Interviewer: The target is small ribosomal subunit protein bS16 from an Elusimicrobiota bacterium: MAVIIRLQRVGKKNRPMFRIVAIEKSAAAKGKPIEILGIYDPIKKIGQLNFEKYESWIKNGAMVSDTMKSLYKRLLKNKNVEKEIISAISPSSLSNTNPSHTNNKEEVK

The starting binder is a nanobody, numbered sequentially along its chain: QVQLQESGGGLEQAGDSLRLSCAASGLTSSTYASGWFRQAPGKEREFVAYINLEIDVAYYTNSVKGRFTISRDNAKNTVYLQMNSLKPEDTAVYYCARTNRMFIASSEEDYDYWGQGTQVTVSS

Folding the sequences together gives this model.
């Protein structure tokens, strides 16, 4: 059985979201995953990955799609910062790395 | 009808521990995430913690990281917030929330169901 880790599109027509899945390589694009490993929001550019489960699949010989290879690199950078947790997911609470260098108040509410 | 009921709030001294519970009823088990928010007197309600129920990944706001732990008991359809090393600034009304939408859920608008809140007061 050949397993691949890849993105699987979910969500609404105008609000795409992705699951990060371990799935049989031969399965249809929206086939049933063996395991759901994460989620990615392409609009907000934030994601969550269960790194332990992901790395376990890699150790066991799973393949990785090119798109997931790129996403993993980004999530890994965020993991190093986000061992402080949630900086990529806290839009209304604690700060991230955008130091408010813009004065134009991109959202005049 | 979906209901979330928080419990476990109370008066504690700084350095103590407290566990909040959020029991859900009326849900069909289609929730993707559960979260905790809090509102201190005179402040806006803020995100505290969240757990993605599909992948068992939890996230915390920076001020509670290392002190608070979110967990779940699927058999009881209950989510917990274990609060260790309490500080006076943790004083707030704590709200639990859940969403049936697949989404990373750190914003109030992402949650479909809310509890009534439970008061936590931490004195020095």
């Amino acid at each position: 059985m050949a397993v691949i880790i890849r993105l699987q599109r979910v969500g609404k027509k105008n609000r795409p979201m992705f699951r990060i899945v371990a799935i049989e390589k031969s399965a249809a694009a929206k086939g049933k995953p063996i395991e759901i490993l994460g989620i990615y929001d392409p609009i907000k550019k934030i994601g969550q990955l269960n790194f332990e489960k992901y790395e376990s699949w890699i150790k066991n010989g799973a393949m990785v799609s090119d798109t997931m290879k790129s996403l993993y690199k980004r999530l890994l950078k965020n993991k190093n910062v986000e061992k402080e947790i949630i900086s990529a997911i806290s839009p209304s609470s604690l700060s991230n790395t955008n130091p408010s260098h813009t004065n134009n108040k991109e959202e005049v509410k | 009808q979906v209901q979330l009921q928080e419990s476990g709030g109370g008066l504690e001294q700084a350095g103590d521990s407290l566990r909040l519970s959020c029991a859900a009823s009326g849900l069909t088990s289609s929730t993707y995430a559960s979260g905790w928010f809090r509102q201190a007197p005179g402040k806006e309600r803020e995100f505290v913690a969240y757990i993605n129920l599909e992948i068992d990944v939890a996230y915390y706001t920076n001020s509670v990281k290392g002190r608070f732990t979110i967990s779940r008991d699927n058999a009881k359809n209950t989510v917990y917030l274990q609060m260790n090393s309490l500080k006076p600034e943790d004083t707030a009304v704590y709200y639990c929330a859940r969403t049936n939408r697949m989404f990373i859920a750190s914003s109030e608008e992402d949650y479909d169901y809310w509890g009534q809140g439970t008061q936590v007061t931490v004195s020095s």

Where does it sit?

Designer: Its CDR2 and CDR3 loops cover target strands carrying Arg19, Ile36 to Ile39 and Ile46 to Gln48, and reach a helix carrying Ile85 and Ile86. All structures and binding effects here are computed, not measured. Each candidate is compared with the reference, the best design so far.

Interviewer: Binder Ser106, in CDR3, grazes target Ile89. Does Ser106Val raise binding?

Designer: It doesn't; predicted binding is flat. Valine packs against Ile89 in a shifted pose, apparently to little benefit. Serine stays.

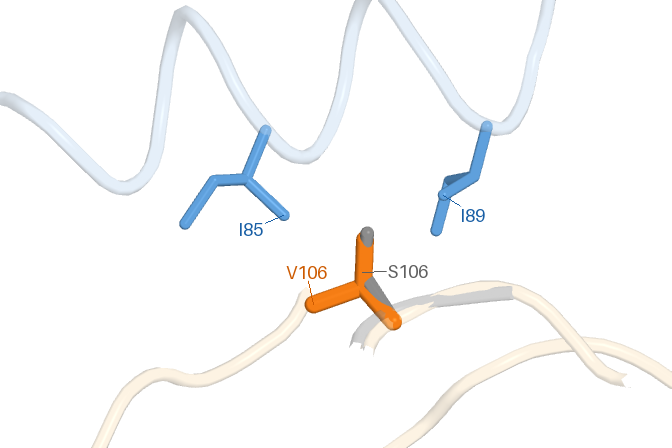
Ser106Val near target Ile85 and Ile89, with old side chains gray, new ones orange and target residues blue. The close-ups each come from a single predicted structure, whose polar contacts are dashed; the text goes by what most predictions agree on, which may be fewer bonds.

Interviewer: Binder Asn52 hydrogen-bonds to target Gln48, Met102 touches target Val10 and Ile39, and Phe103 touches target Met17 and Lys44. How would affinity compare with Asn52Leu, Met102Phe and Phe103Arg?

Designer: Far lower, by prediction, so they are dropped. No reliable pose emerges. Losing a hydrogen bond, adding bulk or putting charge near Lys44 could each contribute.

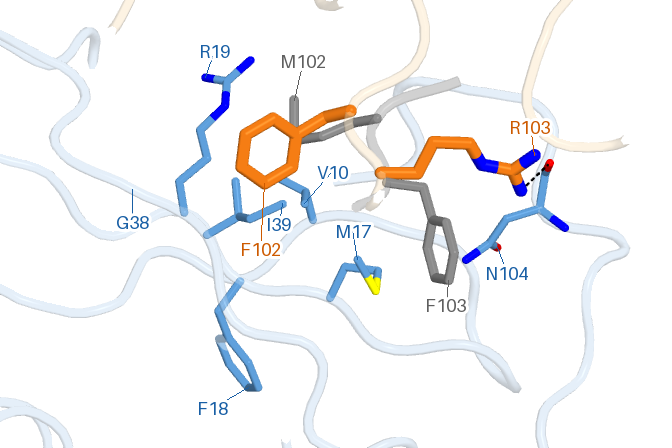
Met102Phe and Phe103Arg near target Val10, Met17, Arg19 and Ile39.

Interviewer: Binder Tyr32 skims target Arg19. Binder Ile55 rests on target Ile36, Leu37, Gly38 and Gln48, with a backbone hydrogen bond to Asn50, and binder Ile104 lies against target Ile46, Gly47 and Gln48. Do Tyr32Phe, Ile55Leu and Ile104Asp raise, lower or preserve binding?

Designer: They lower it sharply in the prediction and are discarded. The binder can't be placed with confidence. Aspartate on a largely nonpolar patch is one suspect, though the changes can't be separated.

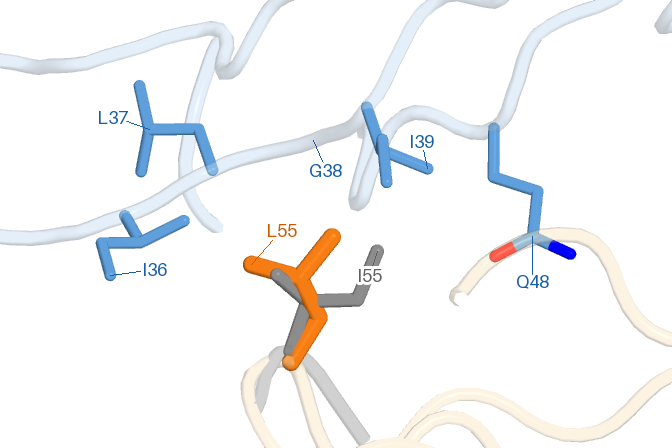
Ile55Leu beside target Ile36, Leu37, Gly38 and Gln48.

Interviewer: Take that same Ile104, on target Ile46 to Gln48. Does binding get worse or better with Ile104Lys alone?

Designer: Worse, the model says, so isoleucine stays. The pose moves and lysine finds no stable contact, suggesting that the patch prefers a hydrophobic partner.

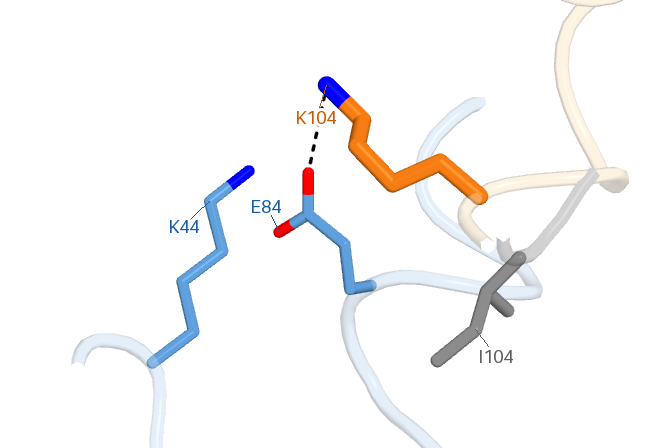
Ile104Lys with target Lys44 and Glu84.

Interviewer: Binder Val57 touches target Asn50, while Phe103 and Ile104 keep their starting contacts. Would Val57Arg, Phe103Tyr and Ile104Glu be expected to raise or lower binding?

Designer: Lower it greatly, most likely, and none is kept. There is no trustworthy pose. Charge at 104 again accompanies a loss, but the other changes may share the blame.

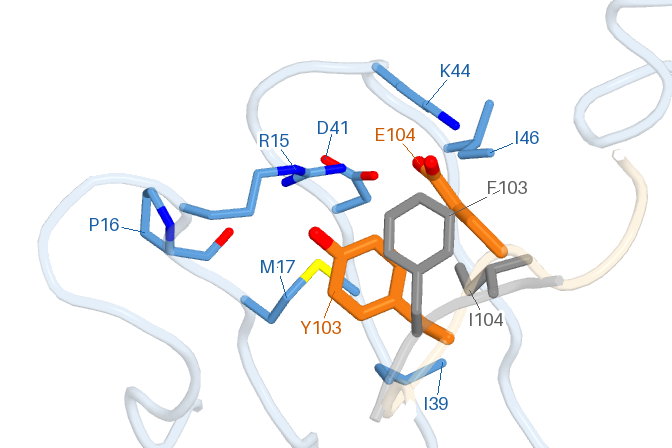
Phe103Tyr and Ile104Glu near target Met17, Asp41, Lys44 and Ile46.

Interviewer: Binder Tyr59 lies on target Gln48, Ile85 and Ile86, binder Asn52 bonds to that Gln48, Phe103 meets target Met17 and Lys44, and Glu108 has no steady partner. Do Asn52Gln, Tyr59Arg, Phe103Leu and Glu108Ala improve recognition?

Designer: Yes, predicted recognition improves, and this becomes the reference. In a shifted pose, Arg59 forms a salt bridge with target Glu82 and a hydrogen bond to the backbone of target Lys79. Leu103 covers target Ile39 and Ile46 to Gln48, Gln52 touches that Ile39, and Ala108 stays free. The charge pair and leucine's fit both plausibly help, but neither is isolated.

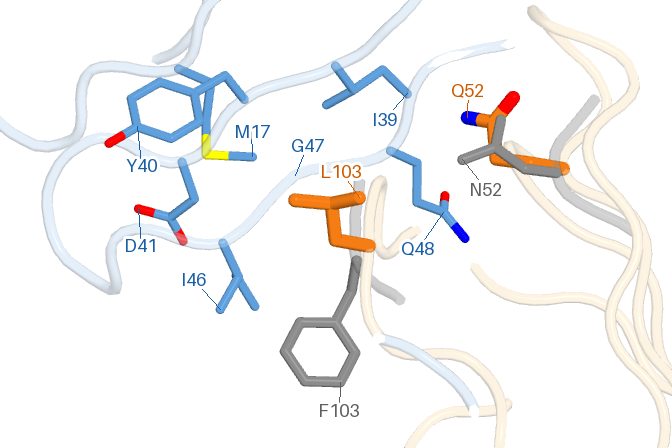
Phe103Leu and Asn52Gln with target Ile39, Ile46, Gly47 and Gln48.

Interviewer: Binder Thr99, in CDR3, has no lasting target contact. Does Thr99Ser raise binding?

Designer: It does in the model, and it is carried forward. Serine makes no steady contact either, so contacts don't explain the gain, although the pose shifts.

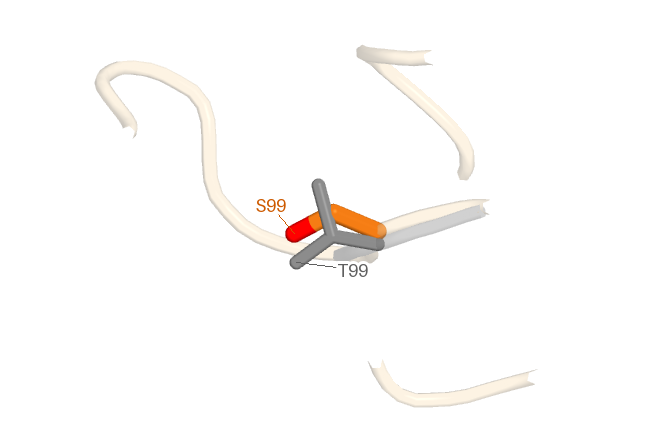
Thr99Ser, with no target residue close enough to draw.

Interviewer: Binder Ile55 still sits on target Ile36 to Gly38, and Met102 now touches target Val10, Arg19 and Ile39. How would affinity compare with Ile55Gly and Met102Glu?

Designer: Predicted affinity is much lower, with no dependable pose, so the reference stands. Glycine removes a packing side chain and glutamate brings charge to a partly greasy surface; either could be costly.

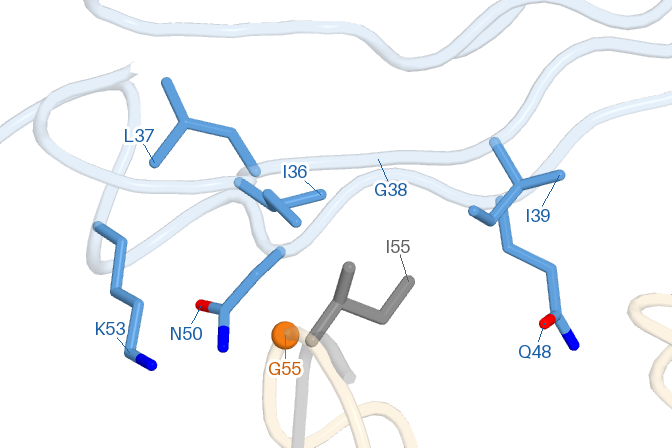
Ile55Gly beside target Ile36, Leu37, Gly38 and Asn50.

Interviewer: Binder Ile104 now only brushes target Gln48, and Ser106 brushes target Ile86 and Ser87. Do Ile104Leu and Ser106Leu raise, lower or preserve binding?

Designer: They raise predicted binding, giving a new reference. The pose adjusts, with Leu104 against target Gln48 and Glu82 and Leu106 against target Ile85. That added packing probably outweighs binder Met102 leaving target Arg19 and binder Arg101 nearing the like-charged target Lys44.

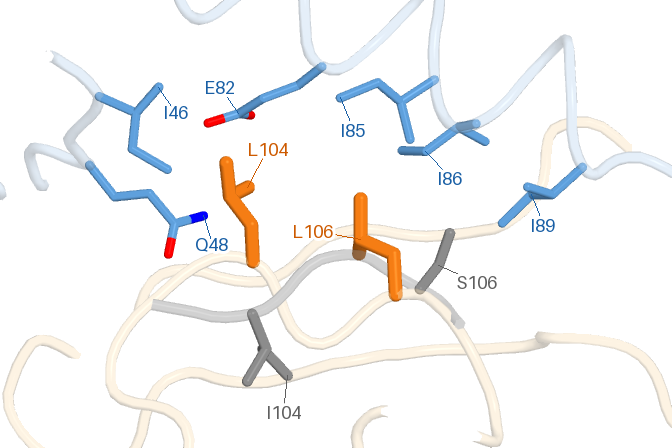
Ile104Leu and Ser106Leu with target Gln48, Glu82, Ile85 and Ile86.

Interviewer: Binder Leu106 touches target Ile85, while Asn100 and Ser107 lack steady partners. Is binding worse or better with Asn100Lys, Leu106Val and Ser107Lys?

Designer: Most likely neither, by prediction, so the reference holds. Val106 and Lys107 both reach target Ile89, and Lys100 stays free. Binder Thr61 gains a hydrogen bond to target Ser90, but binder Tyr50 and Leu104 lose packing on target Gln48. Gains and losses may cancel.

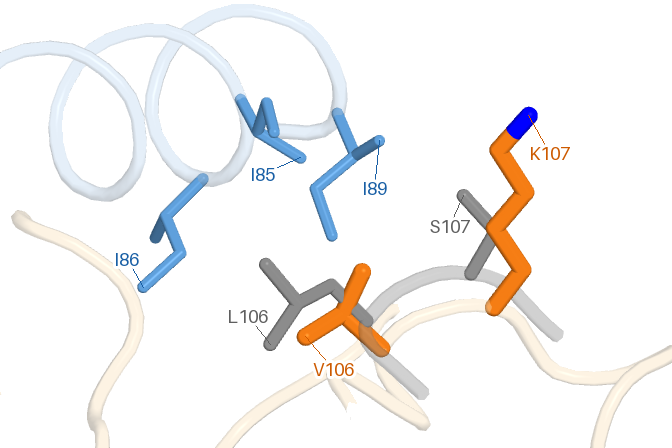
Leu106Val and Ser107Lys near target Ile85, Ile86 and Ile89.

Interviewer: Binder Tyr50 hydrogen-bonds to target Gln48, binder Glu54 and Asp56 form salt bridges with target Arg19 and Lys53 respectively, and Leu104 touches target Gln48 and Glu82. Would Tyr50Ser, Glu54Asp, Asp56Gly and Leu104Asn be expected to raise or lower binding?

Designer: Lower it substantially, most likely, so all are set aside. The pose moves, the hydrogen bond and both bridges vanish, and the replacements at most graze the target. They are probably too short or too polar to fill those roles.

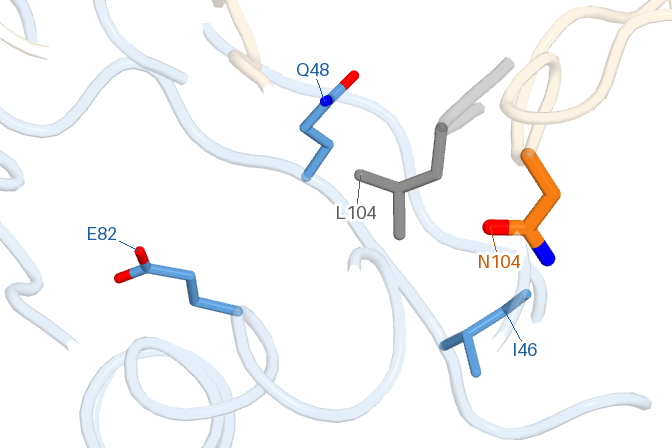
Leu104Asn with target Ile46, Gln48 and Glu82.

Interviewer: Binder Arg59 pairs with target Glu82 and leans on Ile86. Does Arg59Asn improve recognition?

Designer: No, predicted recognition worsens greatly, and arginine stays. Asparagine still touches Ile86 but loses the salt bridge, and the shifted pose also separates binder Asp56 from target Lys53. This single change suggests that a long, positive side chain anchors the binder to the helix.

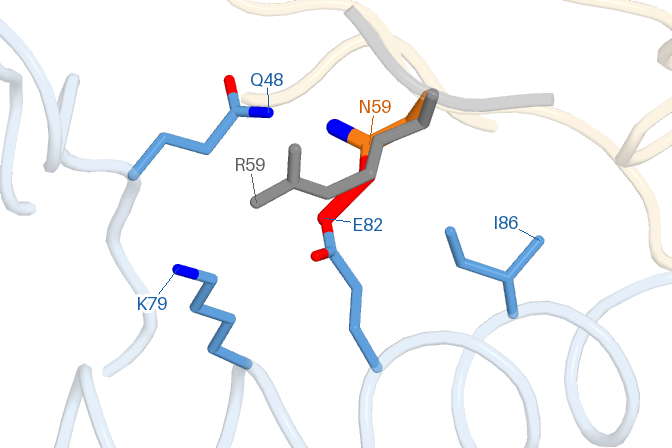
Arg59Asn with target Lys79, Glu82 and Ile86.

Interviewer: Binder Ala33, in CDR1, and Ser107 have no steady contacts, and Leu106 sits on target Ile85. Do Ala33Gly, Leu106Val and Ser107Lys raise binding?

Designer: They do in the prediction, and this is the new reference. Val106 packs on target Ile86 and Ile89, Lys107 on Ile89, and framework Phe47 gains contact with that Ile86, though binder Asp56 loses its bridge. The same changes at 106 and 107 were neutral alongside Asn100Lys, so Gly33 may help or Lys100 may have hindered. Neither holds a target contact, so the cause is unclear.

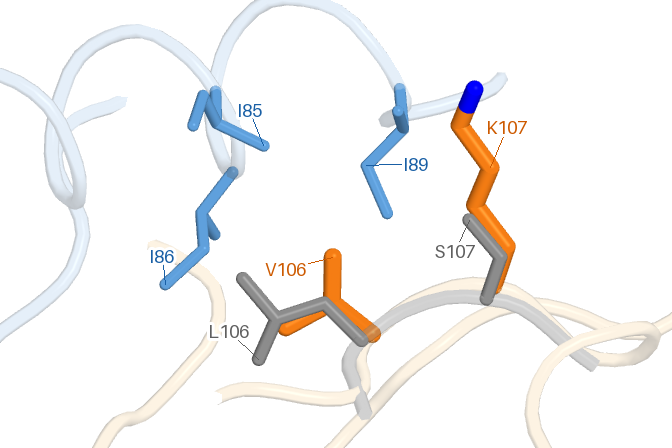
Leu106Val and Ser107Lys beside target Ile85, Ile86 and Ile89.

Interviewer: Binder Glu54 packs on target Arg19 and Ile36 and forms a salt bridge with the arginine. How would affinity compare with Glu54Asp alone?

Designer: It is predicted to be far lower, so glutamate remains. The pose shifts, and aspartate loses the bridge and scarcely reaches Ile36. The charge is identical but the chain is one carbon shorter, so reach appears decisive.

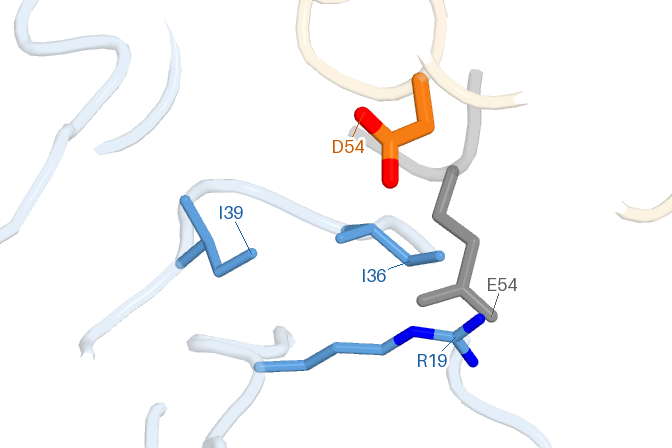
Glu54Asp with target Arg19, Ile36 and Ile39.

Interviewer: Binder Tyr50 hydrogen-bonds to target Gln48, and Asp56 lightly touches target Asn50 and Lys53. Do Tyr50Phe and Asp56Lys raise, lower or preserve binding?

Designer: They lower modelled binding steeply and are dropped. In an altered pose, phenylalanine packs on Gln48 but has no hydroxyl to bond with, and the new lysine sits near the positive Lys53. Either could explain the loss.

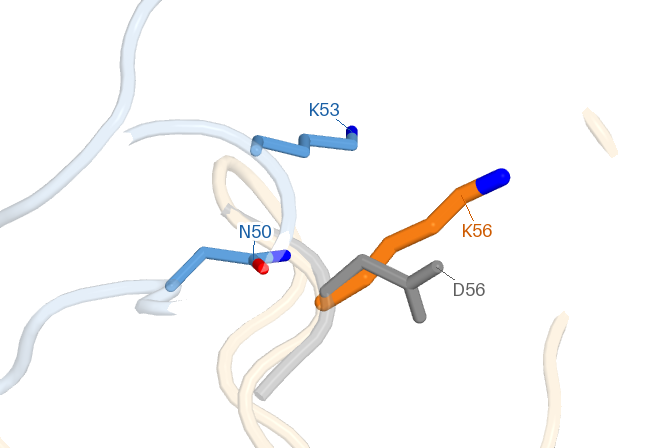
Asp56Lys near target Asn50 and Lys53.

Interviewer: Binder Leu103 covers target Ile39 and Ile46 to Gln48, and Lys107 touches target Ile89. Is binding worse or better with Leu103Val and Lys107Tyr?

Designer: Much worse, by prediction, so neither is kept. The pose slips; tyrosine retains Ile89, but valine makes only glancing contact with Ile39 and Gln48. Its shorter reach is the likelier cause, though it isn't tested alone.

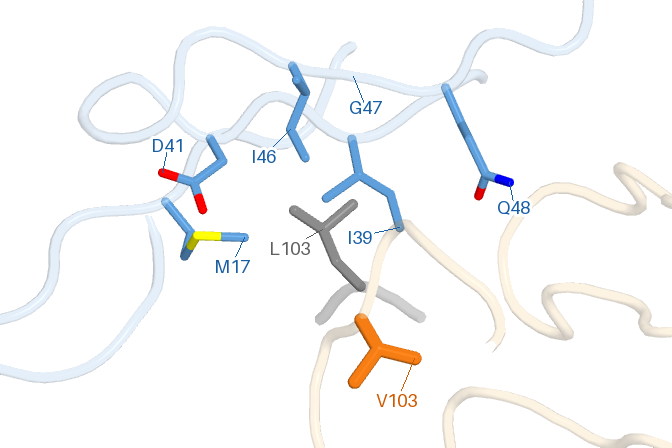
Leu103Val with target Ile39, Ile46, Gly47 and Gln48.

Interviewer: Which design is best overall?

Designer: The reference that gained Ala33Gly, Leu106Val and Ser107Lys. It is predicted to bind far better than the start, with a confidently modelled interface: QVQLQESGGGLEQAGDSLRLSCAASGLTSSTYGSGWFRQAPGKEREFVAYIQLEIDVARYTNSVKGRFTISRDNAKNTVYLQMNSLKPEDTAVYYCARSNRMLLAVKAEDYDYWGQGTQVTVSS

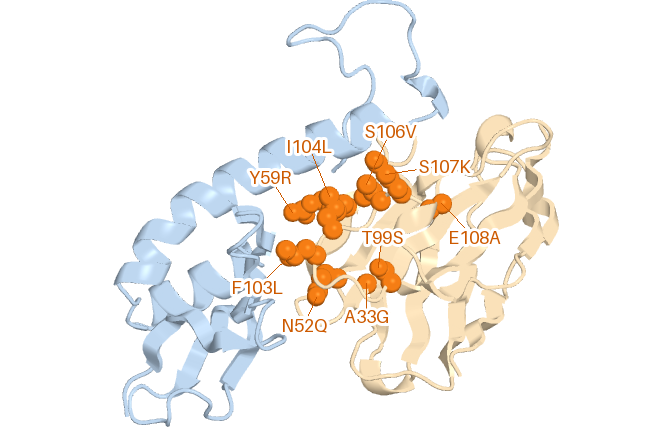
The final complex, with the target pale blue, the binder pale orange and side chains that differ from the start as orange spheres.

Interviewer: What does this target want from a binder?

Designer: The predictions favor two long, charged side chains in CDR2: Glu54 for target Arg19 and Arg59 for target Glu82. These have the clearest support, since changing either alone is very costly. Evidence from combined changes also favors Tyr50 hydrogen-bonding to target Gln48, Ile55 on target Ile36 to Gly38, and Met102 and Leu103 around target Ile39, with the leucine reaching Ile46 to Gln48. Binder position 104 appears to need a hydrophobic residue such as leucine, while Phe47, Val106 and Lys107 cover the target helix at Ile86 and Ile89.

The predictions argue against shortening the salt-bridge partners or putting charge at 104 and, less certainly, against shrinking 55 or 103, removing the hydroxyl at 50, or placing lysine at 56 beside target Lys53.